The target was a YCII-related domain-containing protein from Actinomycetes, and the binder was a nanobody. The site spanned a helical stretch of the target and the neighboring loops and strands.

Target sequence: MYLAVTAYRNGQLPPQPAVEEHWCYLDARYAERRLLCSGPQRAGTGGVLVVRAEDEESARALLDGDPLVRDGHVSYTLTAFRATRAADRAWVDP

Starting nanobody: QVQLQESGGGLVQAGGSLRLSCAASGRGLIYLAMGWYRQAPGKERELVATIIFMIFIYYADSVRGRFTIARDNAKNTVYLQMNSLNPEDTAVYYCNAIIVPGGSTRFKKYWGQGTQVTVSS

A model of the two together, with the target as the first chain:
Amino acid sequence: MYLAVTAYRNGQLPPQPAVEEHWCYLDARYAERRLLCSGPQRAGTGGVLVVRAEDEESARALLDGDPLVRDGHVSYTLTAFRATRAADRAWVDP
Amino acid sequence: QVQLQESGGGLVQAGGSLRLSCAASGRGLIYLAMGWYRQAPGKERELVATIIFMIFIYYADSVRGRFTIARDNAKNTVYLQMNSLNPEDTAVYYCNAIIVPGGSTRFKKYWGQGTQVTVSS
């Protein structure tokens, strides 16, 4: 499992067409079961994604394919973790 | 199912003001964005103003400083205050909402039926 934290470049939300392209991208990743959940940070500084990936390379490929990352609107960090406890194992187990 | 109801359109003199409202029906919905588009005769529909994630407000350059968007989350209603209107603002104004329906991970776009705004010179 990977925790991705994104940050808006210069604290600026991208134009709405770019955000909509990003939402289409996420829809496809949810359909592939590669995302557990995602959303904007409450502070308004970026977003958070919980990614299902086999390794860091796969998680980075998912994030680098995001139109917001690809087009330089956001940067991100990744933290690898193992979900040893979950309210629903169906969300975290392979 | 989401339905959007616009109101507040009409005829106004140049320099005048109107306030549009749009009420969204439905419960337990996650709103990604709510806002307003407009379409003048012979032109493409264009974004006027939107609120994204209930935090970020965008205005088209042509309306910045004259129009104000606000949202009442308790009523799922978005407002567009339009001041200093000119004849070029004449259009059908459409409410738009982008929503993740309950039990889904996929977003959907919803449109109102439109409300006519006519600014006389």

Residues are numbered sequentially along each chain, not by an antibody scheme. All structures and changes in binding here were predicted, not measured. Each trial altered the best design so far, the incumbent.

The first trial combined F53L and N96R. In CDR2, F53 lay against the target's W23 and P40, while N96 in CDR3 grazed its Q16. The changes yielded a binder predicted to grip far less firmly than the starting design. No reliable pose emerged, so the cause was unclear, though a lost ring or a crowded arginine could have contributed.

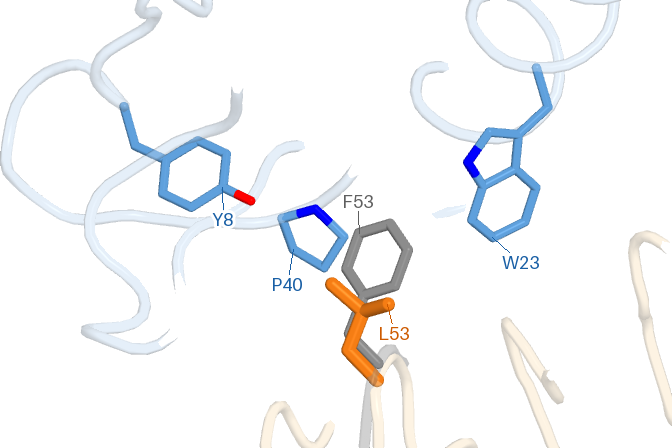
F53L overlaid on the earlier pose, with the old side chain gray, the new one orange, and target Y8, W23 and P40 blue. These views use one predicted model apiece and draw its polar contacts as dashes; a bond that most other predictions lack is treated as absent in the text.

Next came A33I and F107V. A33 in CDR1 brushed target Q16 and W23; F107 in CDR3 covered target W23, C24 and D27, with a backbone hydrogen bond to D27. The variant's computed affinity sank far below the incumbent's. Its placement was uncertain, but valine may have covered too little of the helix, or isoleucine lacked room.

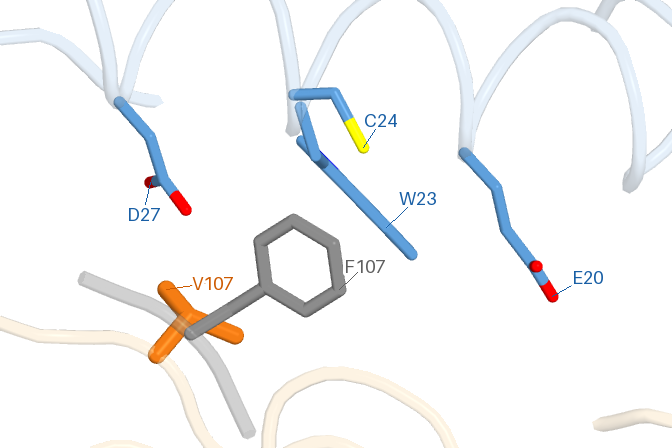
F107V overlaid on the earlier pose, beside target E20, W23, C24 and D27.

F56L and K109E changed a CDR2 ring touching target Y8, L13 and G44, and a CDR3 lysine salt-bridged to target E20. Together they made predicted binding much weaker. There was no dependable pose, though a glutamate facing E20 would plausibly turn attraction into repulsion.

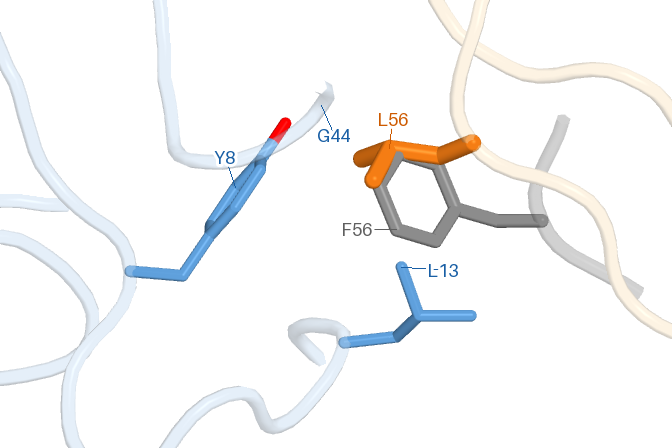
F56L with target Y8, L13 and G44.

T50Q and R106V replaced two polar residues: T50 in CDR2 hydrogen-bonded to target Q16, and R106 in CDR3 formed a salt bridge with target D27. The resulting binder was expected to hold on far less firmly than the incumbent. It could not be placed confidently. Valine cannot form a salt bridge, and glutamine may have been too long for threonine's spot.

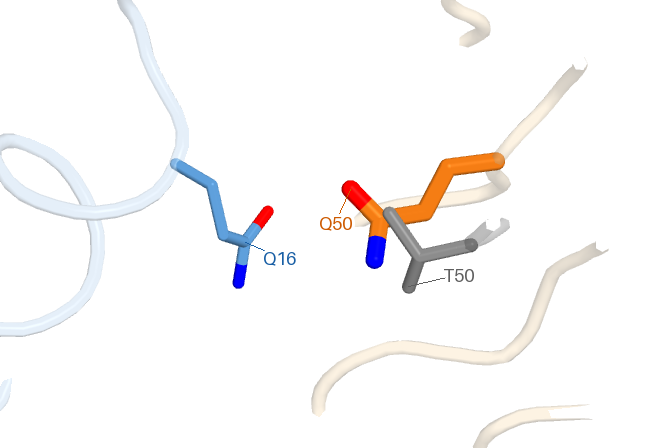
T50Q with target Q16.

L32M and F107M put methionine at two positions touching the target's W23, in CDR1 and CDR3 respectively. This variant's modelled affinity fell below the incumbent's. Its contacts were unresolved, but flexible chains may have fitted the tryptophan less snugly.

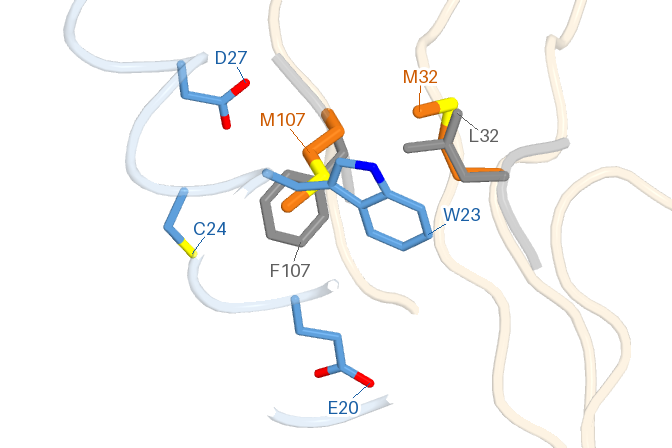
F107M and L32M with target E20, W23, C24 and D27.

L32K came with Y58H. L32 leaned on target W23, whereas Y58 in CDR2 had no consistent partner. The pair made predicted binding stronger, and both changes were carried forward. K32 still touched W23, presumably through its hydrocarbon stem. H58 met target P14 and P15 and hydrogen-bonded to the L13 backbone, a new foothold that may explain the gain, although neither change was tested alone.

Neighbors shifted too. The binder's I52 traded target L13 for V19, its F56 traded G44 for Q12, its F53 picked up L13, and its T50 lost the hydrogen bond to Q16.

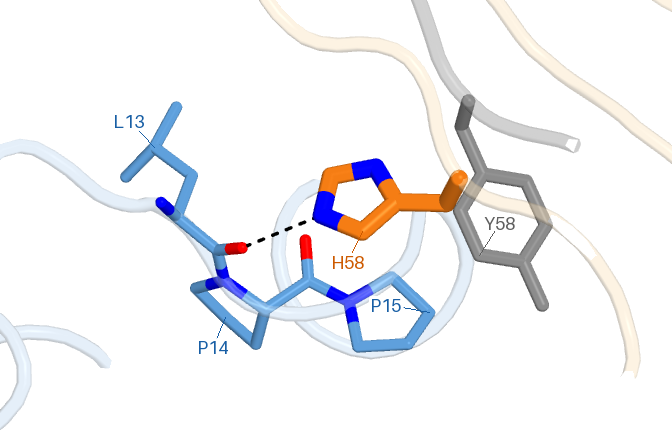
Y58H with target L13, P14 and P15.

K32Y and I52T followed. K32 touched target W23, and I52 in CDR2 sat among target Q16, V19 and W23. They yielded a binder modelled as gripping less firmly than the incumbent. The pose changed, with Y32 against target C24 and A28 and T52 hydrogen-bonded to target D27. Those new contacts apparently did not repay the loss of the old packing.

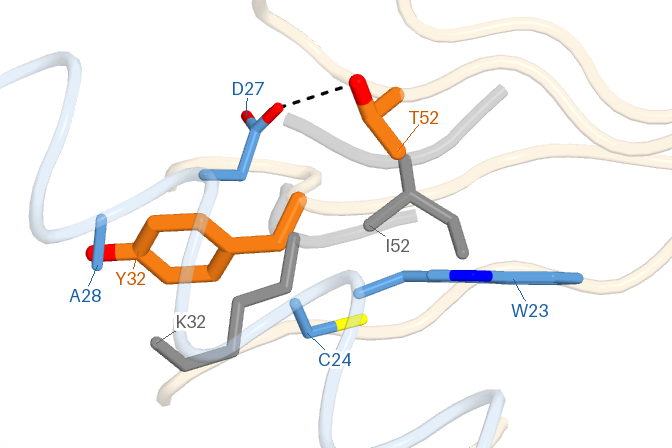
I52T and K32Y with target W23, C24, D27 and A28, the old binder overlaid on the new pose.

I52V and F107L trimmed two side chains resting on the target's helix, both touching W23. The variant's predicted affinity dropped far below the incumbent's. No trustworthy pose was found, but since both replacements were still hydrophobic, size and shape probably mattered.

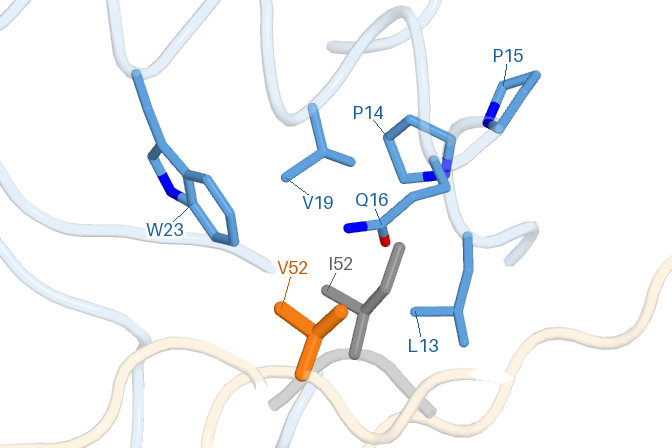
I52V with target L13, Q16, V19 and W23.

I55R was paired with I98V. I55 in CDR2 scarcely reached target G44, and I98 in CDR3 touched target W23. These changes made computed binding stronger, giving a new incumbent. R55 settled against G44, V98 kept W23, and the binder's K109 gained packing against target E20. Arginine's reach may have suited the loop, or the smaller valine may have eased the fit at the helix.

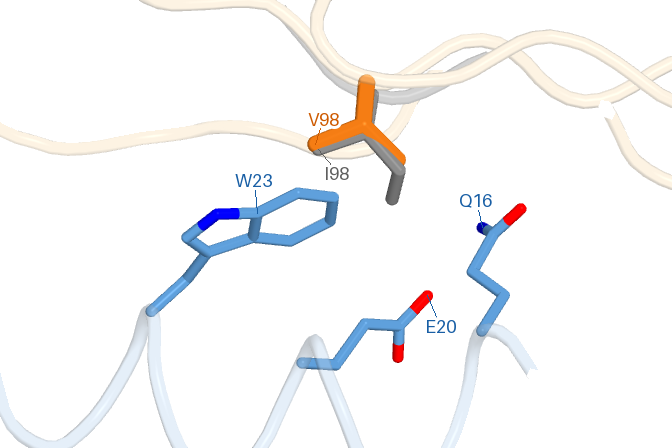
I98V with target Q16, E20 and W23.

F53W and T105N altered the ring touching target L13, W23 and P40, and a CDR3 threonine lying on target Y30. The new binder was predicted to grip less firmly than the incumbent. Both positions kept their partners, so the contacts did not explain the loss.

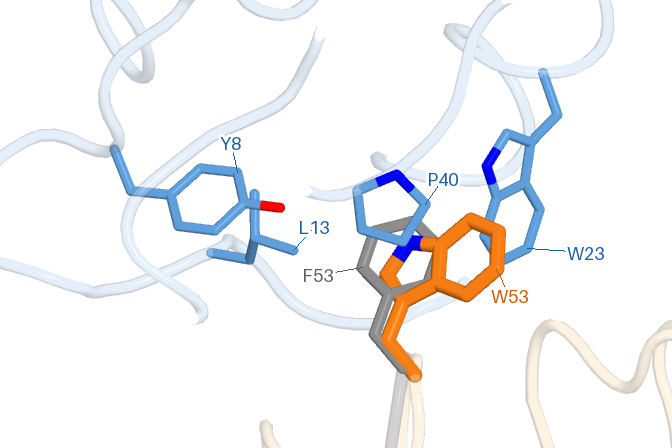
F53W with target Y8, L13, W23 and P40.

R55K and F107Y swapped in close relatives of the arginine beside target G44 and the phenylalanine over target W23, C24 and D27. The variant's expected affinity fell below the incumbent's. K55 hydrogen-bonded to the G44 backbone, but Y107 lost C24 and the backbone hydrogen bond to D27. The added hydroxyl may have pushed the ring out of position.

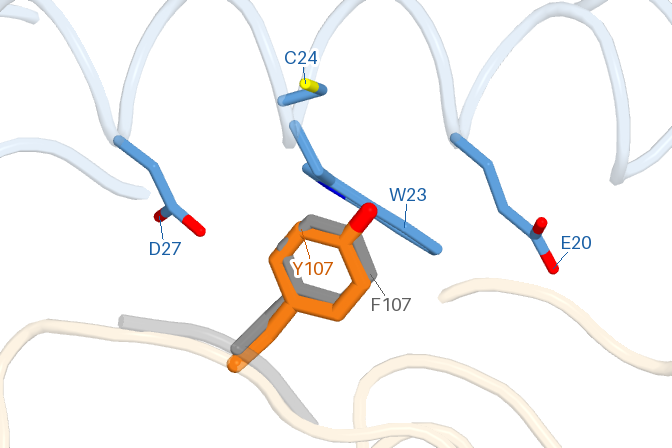
F107Y with target E20, W23, C24 and D27.

H58Y restored tyrosine where histidine now touched only target P15, while F107Q replaced the ring on the target's helix with a polar amide. They made modelled binding much weaker. The pose was unresolved; possibly the holds on loop and helix had loosened together.

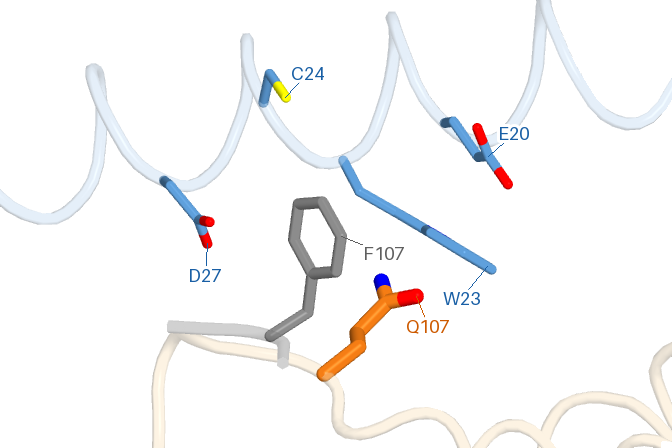
F107Q with target E20, W23, C24 and D27.

R55N and F107S shortened the residues touching target G44 and the W23, C24 and D27 patch. They produced a binder predicted to hold far less firmly than the incumbent. N55 only skimmed G44, S107 hardly reached W23 and D27, and the binder's framework residue L47 lost target P17. The short side chains probably left gaps.

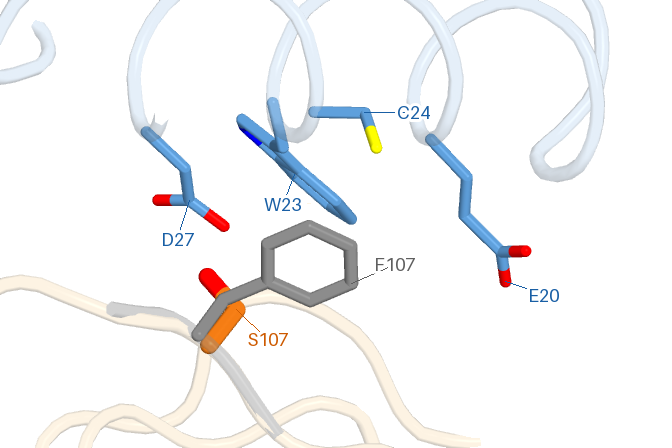
F107S with target E20, W23, C24 and D27.

F53W and F107R changed two rings that shared the target's W23. The variant's computed affinity sank far below the incumbent's. W53 kept target W23 and P40 but lost L13. R107 touched W23 and formed a salt bridge with target D27, but gave up C24 and the backbone hydrogen bond. The binder's T105 and R106 also lost their packing on target Y30 and D27. One new charge pair seemingly could not offset so much lost contact.

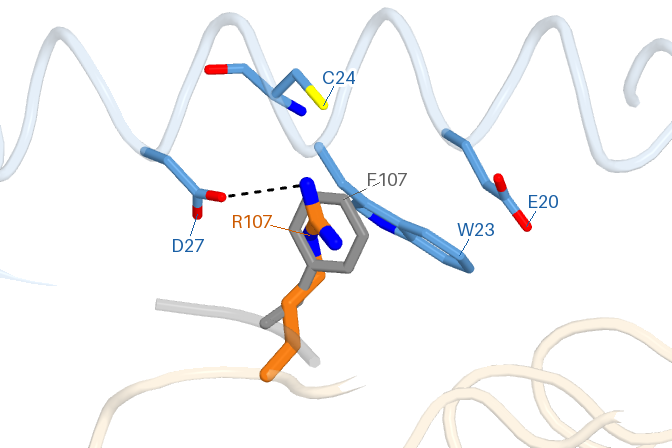
F107R with target E20, W23, C24 and D27.

F56L was then tried with N96T. F56 lay against target Y8, Q12 and L13, and N96 by now hydrogen-bonded to target Q16. The pair made predicted binding much weaker. No pose was convincing, but leucine may have underfilled the ring's space, and threonine may have fallen short of Q16.

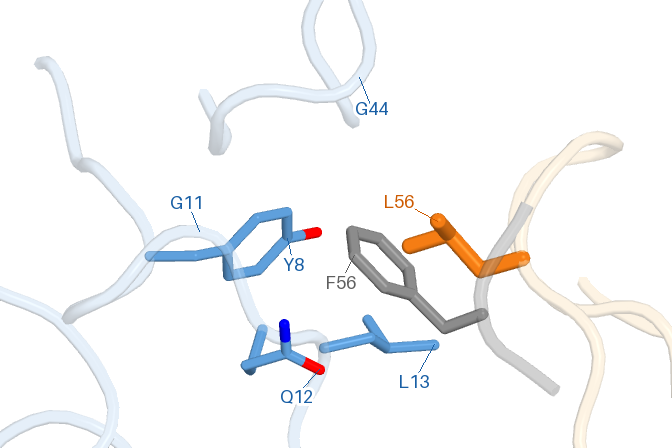
F56L with target Y8, G11, Q12, L13 and G44.

H58S and F107V shrank the residues touching target P15 and the helix around W23. They yielded a binder expected to grip less firmly than the incumbent. S58 barely reached P15. V107 retained W23 and the backbone hydrogen bond to target D27 but stopped packing against C24 and D27, and the binder's R106 lost D27 as well. This suggested that the backbone bond could not stand in for side-chain coverage.

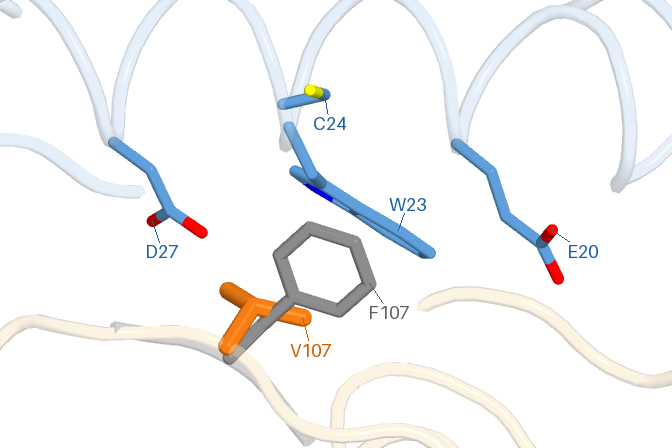
F107V with target E20, W23, C24 and D27.

F53Y and R106F changed the ring against target L13, W23 and P40, and an arginine that still touched target D27 but no longer formed a salt bridge. The variant's predicted affinity rose above the incumbent's, and both changes were kept. Y53 retained its partners and added a hydrogen bond to W23, F106 covered target D27 and A31, and the binder's R55 gained a hydrogen bond to the target's R42 backbone. Adding polar bonds and hydrophobic surface while preserving the packing probably helped, though the credit could not be divided.

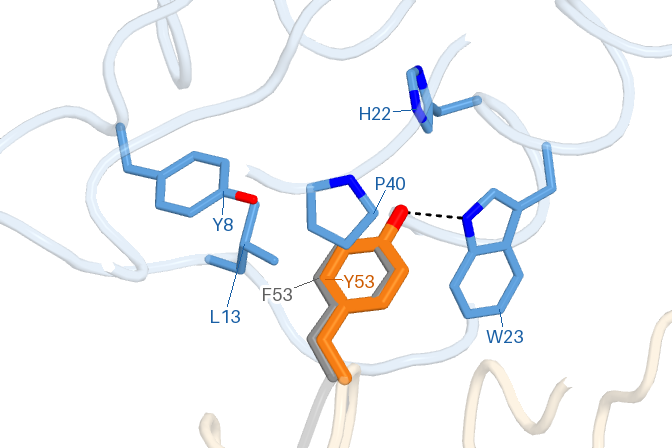
F53Y with target Y8, L13, H22, W23 and P40.

That design was the best overall. It carried L32K, F53Y, I55R, Y58H, I98V and R106F, had a confidently modelled interface, and was predicted to bind far better than the starting nanobody.

Final sequence: QVQLQESGGGLVQAGGSLRLSCAASGRGLIYKAMGWYRQAPGKERELVATIIYMRFIHYADSVRGRFTIARDNAKNTVYLQMNSLNPEDTAVYYCNAVIVPGGSTFFKKYWGQGTQVTVSS

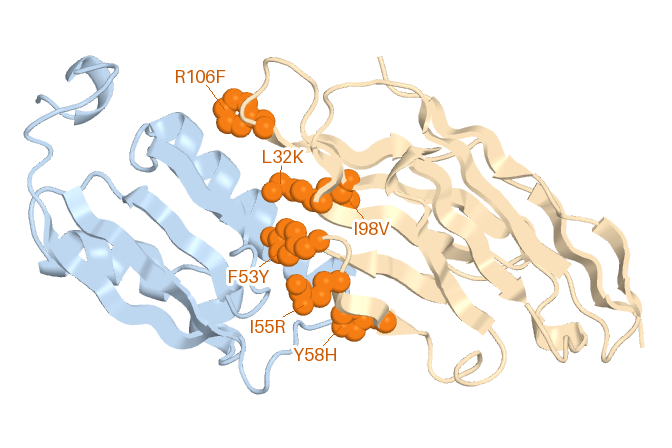
The final complex, with the target pale blue, the binder pale orange, and side chains that differ from the start as orange spheres.

The predictions favored a binder that surrounded the target's W23, using K32, A33, I52, Y53, V98 and F107. The preferred set had isoleucine at 52, a single aromatic ring at 53, and phenylalanine at 107. Every variant replacing F107 fared worse, although each also carried another change.

Around that center, they favored phenylalanine at binder position 56 against target Y8, Q12 and L13, histidine at 58 and arginine at 55 to reach loop backbones, and phenylalanine at 106 extending to target A31. The binder's N96 and K109 supplied polar partners for target Q16 and E20. With the caution that changes always came in pairs, the predictions argued against shrinking the hydrophobic residues at 52, 53, 56 and 107, putting tryptophan at 53, or placing a negative charge opposite the target's E20.